The target is a sulfate permease-related transporter (MFS superfamily) from Gynuella sunshinyii, possibly just one domain of it.

Target sequence: MGNTFNVPCPEMMGINNVDEIKNLLTEAIDSHSDIALQLASVNKIDTTAVQLLIALKQKLESQNNRLILSEPSEQVLKVVKLLGVNTLLGLVD

Starting nanobody, numbered sequentially rather than by an antibody scheme: EVQLVESGGGLVQTGGSLRLSCTASGSISSFNLMGWYRQVPGTQYELVAGIISSGIRAYEDSVKGRFTISRDNAKNTLYLQMNSLKPEDTGMYYCAGIGSDPDDRSWGQGTQVTVSS

Folding the sequences together gives this model.
């Protein structure tokens, strides 16, 4: 477990800005650290973005690092629960 | 509209194995997330095992090392190999595919898995 690398996430996370999201996550993966995604400002998230979070979690686990979903907005919580991946992504309710 | 039909459930003793199949009426390669769900207390369904569009597979912690998800795009079929089954694995298992909109979901009818002690 090393330092935590913080990723401020954009207000929109989905198909319309997938390349921006991929770039942010690639930089985070290259830090070889635990990753904290700052999700308070996320107003819209779709399945495209959620699948990238799943991929991030699997990659971090292969590095023995953790994915932390920090201050998830109401919209993030709604979509993650709707998709049934809250436990998989480390959100307990 | 893609139709999903599950099969392969049944009654098995603790330690046994089952393989679930989910056959689709159309292409499964376009789903952003496809997987096997089971109902948890309340009304929530949780993804037990899933495949995202890139082919990366993800598993709930309680099934890691015991369950293996796979797909055959040519046959439009999703599989779940369930090994070392435990009584707590008992439940109705649903195949689902989800497009980019989280509300755009295709569900199967479910297949019952019952694990006796």
């Amino acid at each position: 477990m090393g330092n935590t690398f913080n990723v401020p996430c954009p207000e929109m996370m989905g198909i319309n800005n997938v390349d921006e999201i991929k770039n942010l996550l690639t930089e985070a993966i290259d830090s070889h650290s635990d990753i904290a995604l700052q999700l308070a400002s996320v107003n819209k998230i779709d399945t495209t973005a959620v699948q990238l979070l799943i991929a991030l979690k699997q990659k971090l686990e292969s590095q023995n690092n953790r994915l932390i979903l920090s201050e998830p907005s109401e919209q993030v919580l709604k979509v993650v629960k709707l998709l049934g991946v809250n436990t998989l992504l480390g959100l307990v309710d | 509209e893609v139709q999903l039909v599950e099969s392969g459930g049944g009654l098995v003793q603790t330690g046994g194995s089952l393989r679930l199949s989910c056959t689709a009426s159309g292409s499964i390669s376009s789903f952003n997330l496809m997987g096997w769900y089971r109902q948890v207390p309340g009304t929530q369904y949780e993804l037990v095992a899933g495949i995202i569009s890139s082919g990366i597979r993800a598993y709930e912690d309680s099934v890691k090392g015991r369950f293996t998800i796979s797909r055959d795009n040519a046959k439009n079929t999703l599989y779940l190999q369930m090994n070392s089954l435990k009584p707590e694995d008992t439940g109705m298992y649903y195949c689902a595919g989800i497009g980019s909109d989280p509300d755009d979901r295709s569900w199967g009818q479910g297949t019952q898995v019952t694990v006796s002690s």

All structures and shifts in binding described here were predicted by computer, and none was measured.

The first variant carried I52K in CDR2, where the isoleucine had rested against Q51, I54 and A55 on a target helix. According to the prediction, the change made the binder far worse at holding the target. No reliable bound arrangement emerged. A charged amine was probably too costly to bury against this largely nonpolar patch.

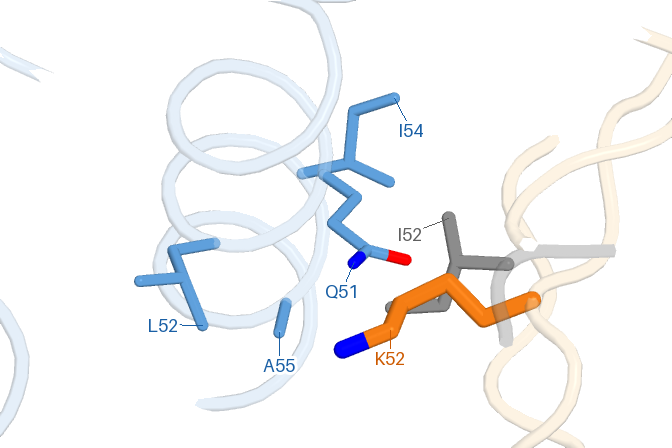
I52K overlaid on the parent's pose near target Q51, L52, I54 and A55, with the old side chain gray, the new one orange and target residues blue. Dashes in these pictures mark polar contacts in a single prediction; a bond that most other predictions lack is treated as absent in the text.

Next came R57V in CDR2 with R105M in CDR3. R57 had only grazed target Q58, while R105 lay against target L82 and hydrogen-bonded to its backbone. The predicted interaction suffered badly, and the variant could not be placed on the target with confidence. Methionine could not have replaced the arginine's hydrogen bond, but either change might have been responsible.

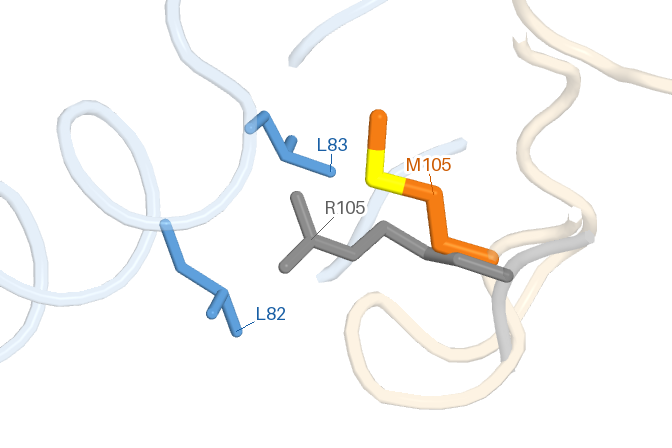
R105M beside target L82 and L83.

N32T altered a CDR1 residue that had touched target T47 and hydrogen-bonded to T48. This variant was predicted to associate more readily than the parent sequence, and replaced it. The threonine gave up the hydrogen bond but lay against both T47 and Q51. A compact, partly nonpolar side chain apparently suited this spot better than an amide.

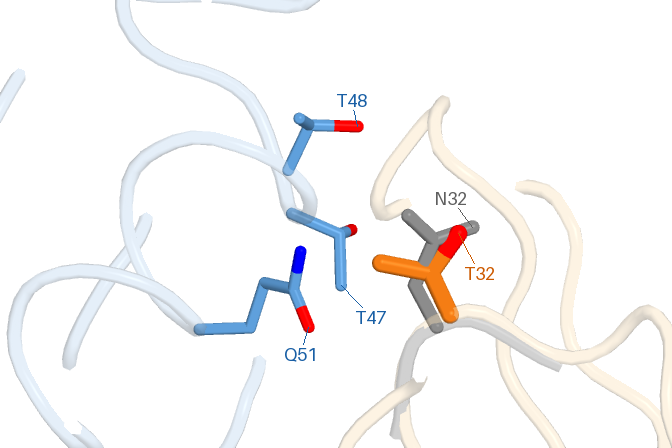
N32T with target T47, T48 and Q51.

A58V in CDR2 was paired with G99H in CDR3. The alanine had touched target L88, and the glycine's backbone had bonded to target T47. In the model, the pair improved the binder's hold, and both were carried forward. V58 met target I54 and Q58, while H99 kept the backbone bond. Binder S100 and P102 gained contact with target I15 and L82, respectively, although binder S53 lost its backbone bond to Q51 and binder I56 left Q58. Fuller nonpolar packing may have helped, but neither change was tested alone.

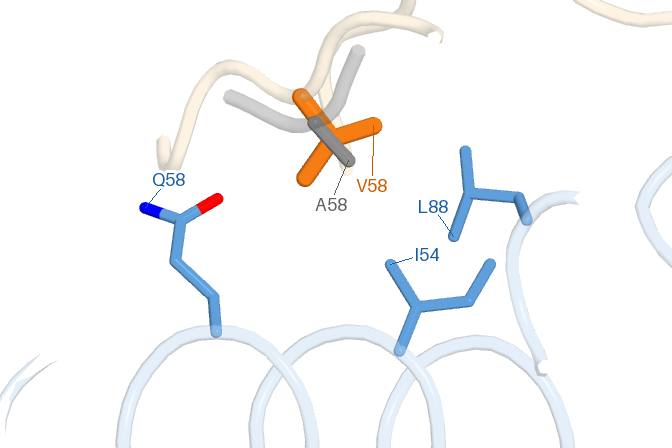
A58V among target I54, Q58 and L88.

S100P and D103N were both in CDR3. S100 had touched target I15 and bonded through its backbone to T47, and D103 had only brushed target L82. The computed interaction suffered. The new residues kept the same contacts, which left the decline unexplained; a stiffer loop or the loss of a negative charge could have contributed.

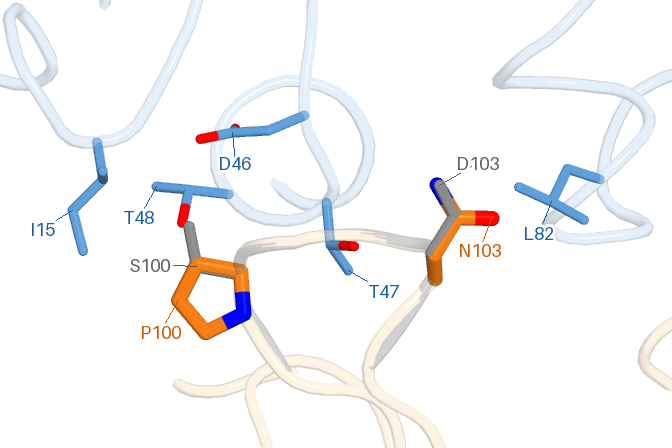
S100P and D103N near target I15, D46, T47, T48 and L82.

Another variant combined S53L and S54K in CDR2 with I98F in CDR3. S53 had hydrogen-bonded to target Q51, S54 had skimmed that residue, and I98 had sat against target T47 and L83. It was expected to associate about as readily as the parent sequence, which was retained. L53 lay against target Q51 and L52 and bonded to Q51 through its backbone, K54 found no stable partner, and F98 touched only L83. Binder T32 left Q51, S100 left I15, and R105 lost its bond to L82. Gains and losses may have cancelled.

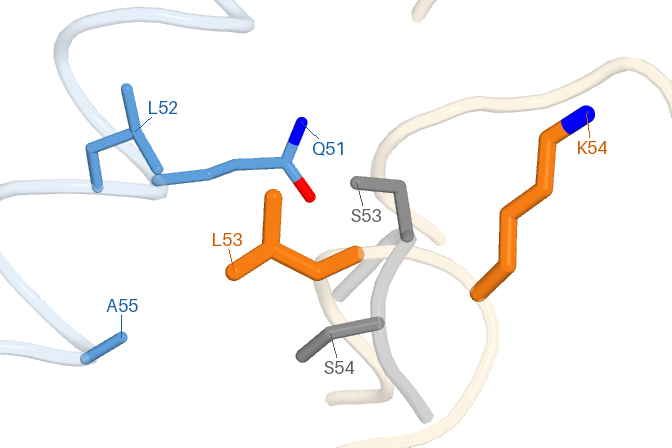
S53L and S54K near target Q51, L52 and A55.

I52T placed a smaller, more polar residue where the isoleucine now touched target Q51 and A55. According to the prediction, it left the binder much worse at holding the target. The threonine reached only Q51, and binder P102 lost contact with target L82. It probably offered too little nonpolar surface to cover the helix at A55.

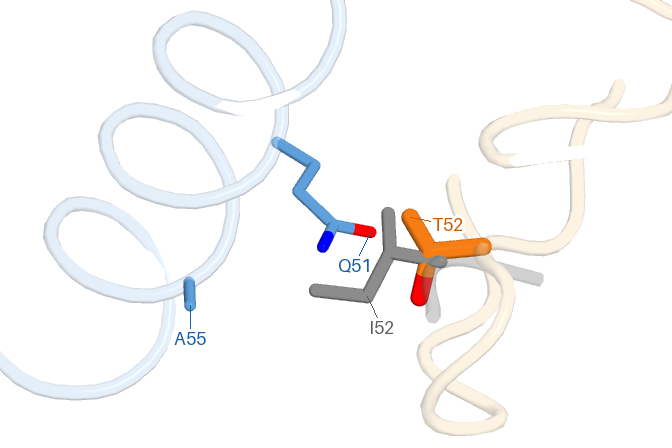
I52T facing target Q51 and A55.

P102Y replaced a CDR3 proline nestled among target D46, V79, L82 and L83. The modelled interaction suffered severely, with no dependable placement of the binder. The tyrosine was probably too large for that hollow, and the loop may also have needed proline's rigidity.

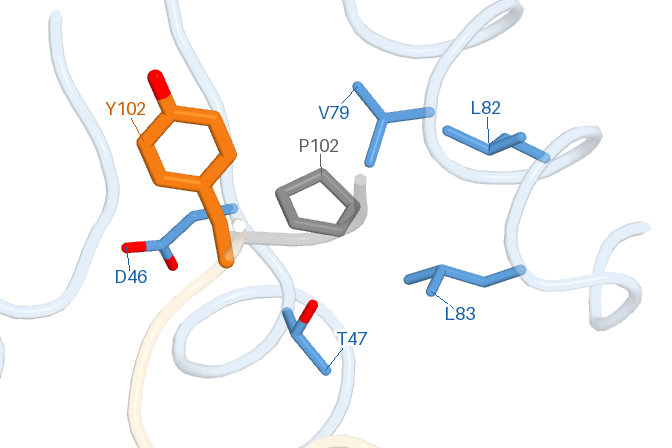
P102Y overlaid on the parent's pose among target D46, T47, V79, L82 and L83.

T32K changed the CDR1 threonine lying against target T47 and Q51. The variant was predicted to associate less readily than the parent sequence. The lysine touched only T47, and binder S100 lost target I15, although binder S53 regained its backbone bond to Q51. A long, charged side chain seemed unable to reproduce threonine's close fit.

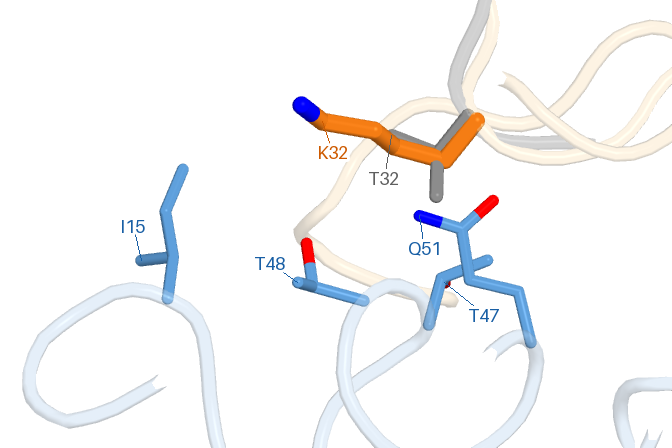
T32K with target I15, T47, T48 and Q51.

I98F was then made alone, at the residue touching target T47 and L83. The model had it holding the target better, and it joined the parent sequence. F98 touched only L83, and binder R105 lost both its packing and its hydrogen bond with target L82. These losses did not explain the gain, though the ring may have covered L83 more effectively. The result suggested that S53L and S54K, taken together, had earlier offset this benefit.

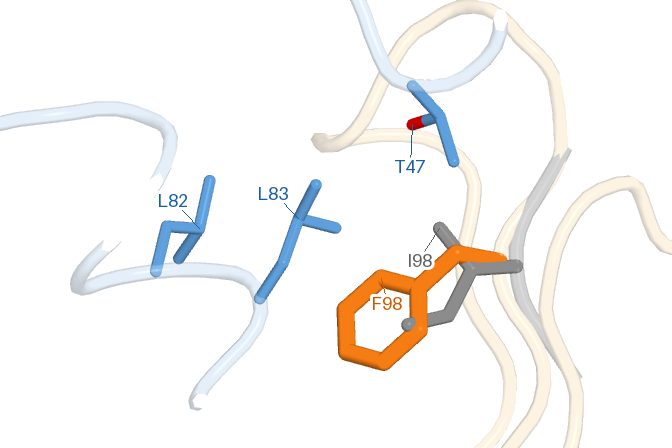
I98F beside target T47, L82 and L83.

I52L, H99Y and P102N came together. I52 had contacted target Q51 and A55, the backbone of H99 had bonded to T47, and P102 had occupied the hollow formed by D46, V79, L82 and L83. The predicted interaction suffered greatly. Binder L52 lay against target I54 and A55, and Y99 kept the backbone bond. N102 bonded to the backbone of target I45 and retained V79 and L82 but not D46 or L83, while binder S100 lost one of its backbone bonds to T47. Given the P102Y result, removing the proline was a plausible cause, though not an isolated one.

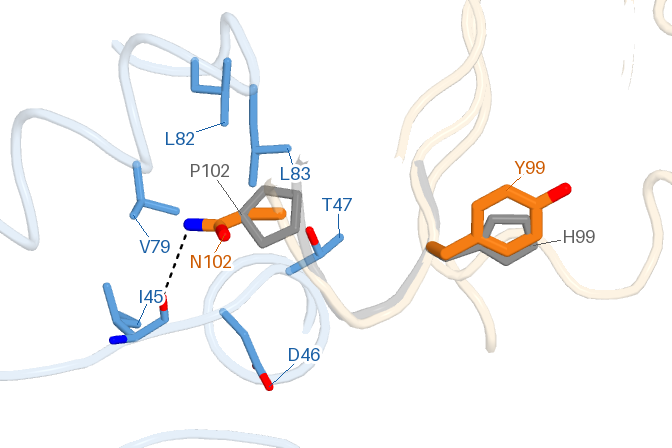
P102N and H99Y near target I45, D46, T47, V79, L82 and L83.

I52L was also combined with S53Q and S100Y. In the parent sequence, I52 touched target Q51 and A55, S53 bonded to Q51, and S100 touched I15 while its backbone bonded to T47. This variant was computed to associate more readily, and all three changes were kept. Binder L52 again met target I54 and A55, Q53 bonded to Q51 through both side chain and backbone, and Y100 preserved the serine's contacts. Binder T32 also reached target T48, and framework Y37 settled against target L83 and G84. The interface seemed to close more snugly. No single change could be credited, but leucine was evidently acceptable at position 52 in this setting.

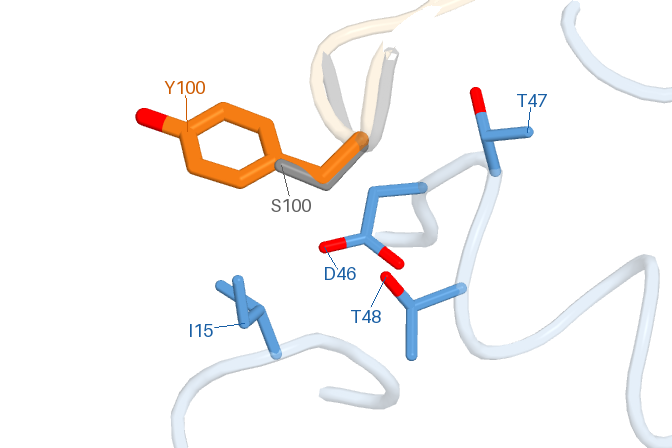
S100Y with target I15, D46, T47 and T48.

T32Q, Q53T and F98Y spanned all three CDRs. T32 had touched target T47, T48 and Q51, Q53 had bonded to Q51, and F98 had rested on L83. According to the prediction, the combination weakened the binder's hold. Q32 kept T47 and bonded to T48 but lost Q51, while T53 lay against Q51 with only its backbone bonded. Y98 kept L83 and added a bond to the backbone of target L82, and binder E46 met target G84. The new hydrogen bonds brought no net gain, perhaps because Q32 resembled the original asparagine, though the changes could not be separated.

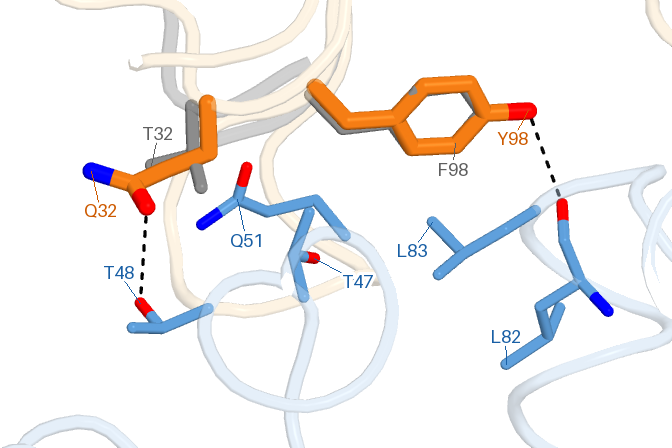
T32Q and F98Y near target T47, T48, Q51, L82 and L83.

Q53T was next paired with Y100H, replacing the glutamine bonded to target Q51 and the tyrosine that touched I15 and bonded through its backbone to T47. The modelled interaction was essentially unaffected, and the parent sequence stayed. Both new residues reproduced the old contacts. Threonine apparently served as a polar partner for Q51, and histidine as a ring beside I15. This pointed, tentatively, to T32Q or F98Y as the source of the previous decline.

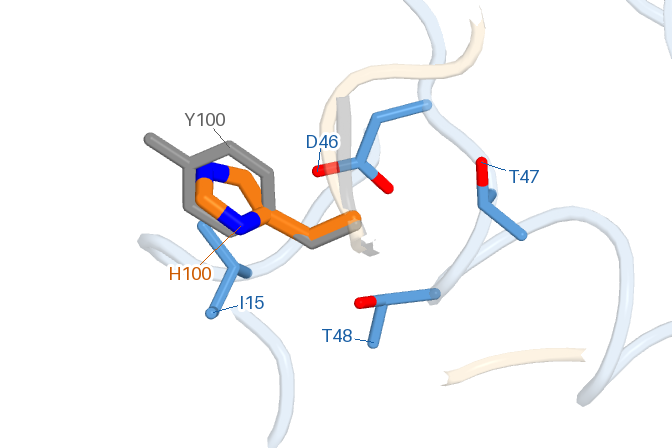
Y100H with target I15, D46, T47 and T48.

L52M changed the binder leucine seated against target I54 and A55. The variant was expected to associate far less readily than the parent sequence. The methionine touched Q51 and I54 but missed A55. Binder T32 lost target T48, Y37 lost G84, and Q53 lost its side-chain bond to Q51. Nonpolar character alone was apparently insufficient, and the longer, unbranched chain may have unsettled the neighboring contacts.

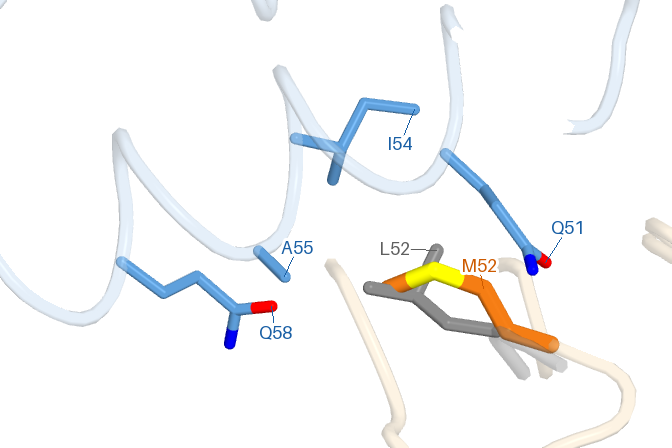
L52M against target Q51, I54, A55 and Q58.

Y100R replaced the ring beside target I15, at the position whose backbone bonded to T47. In the model, it made the binder worse at holding the target. The arginine kept those contacts, but binder Q53 lost its side-chain bond to Q51. The local contacts offered no explanation, although a positive charge may have been unwelcome beside the nonpolar I15.

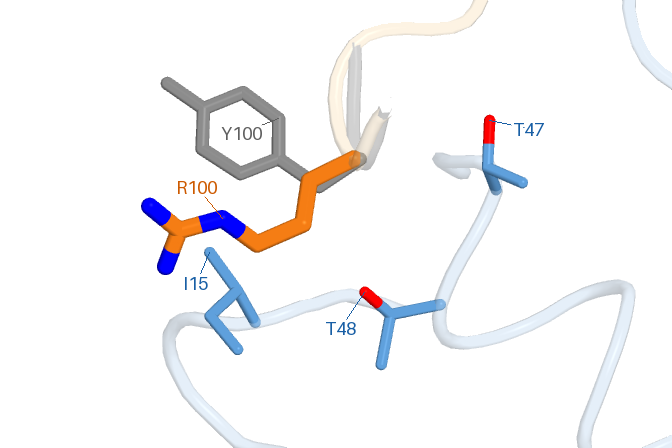
Y100R near target I15, T47 and T48.

R57Q altered a CDR2 residue whose backbone now bonded to target Q58. The predicted interaction was about the same, and the arginine was retained. The glutamine kept the bond, as might be expected for a contact made by the main chain. Arginine's charge therefore seemed dispensable here, though that did not establish whether valine had been tolerated earlier.

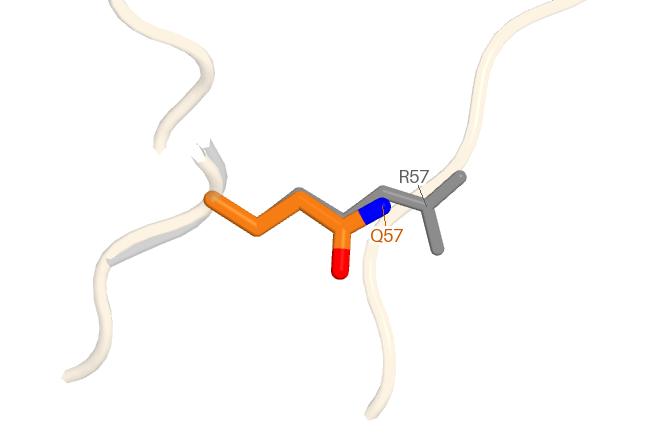
R57Q, with no target residue close enough to be drawn.

The best design carried N32T, I52L, S53Q, A58V, I98F, G99H and S100Y. It was predicted to bind far better than the starting nanobody, with a confidently modelled interface.

Final sequence: EVQLVESGGGLVQTGGSLRLSCTASGSISSFTLMGWYRQVPGTQYELVAGILQSGIRVYEDSVKGRFTISRDNAKNTLYLQMNSLKPEDTGMYYCAGFHYDPDDRSWGQGTQVTVSS

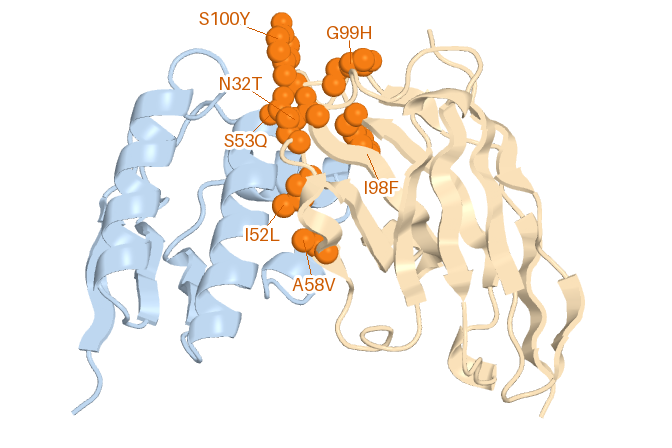
The whole final complex, with the target pale blue, the binder pale orange and side chains that differ from the start as orange spheres.

Overall, the predictions favored close nonpolar packing supported by backbone hydrogen bonds. Binder position 52 was especially sensitive, calling for leucine or isoleucine against the target helix at A55. Position 102 did best as proline among target D46, V79, L82 and L83. Single changes supported threonine at 32, against target T47 and Q51, and phenylalanine at 98, over target L83.

Support for V58, H99, Q53 and Y100 came from combinations. Valine at 58 covered target I54 and L88, and glutamine or threonine at 53 could hydrogen-bond to target Q51. The backbone at 99 and 100 held target T47, with tyrosine or histidine at 100 lying beside I15. The framework also took part, though it was never varied: binder Y37, Q44, E46 and L47 met the target stretch from L83 to T87, and binder K64 formed a salt bridge with target E61, despite the nearby like charge of binder D61.

The predictions disfavored lysine, threonine or methionine at 52, tyrosine at 102, lysine at 32 and arginine at 100. The pairs R57V with R105M and S100P with D103N also fared poorly, as did the combinations containing P102N or T32Q. Across the variants, side-chain shape and fit appeared to matter more than added hydrogen bonds.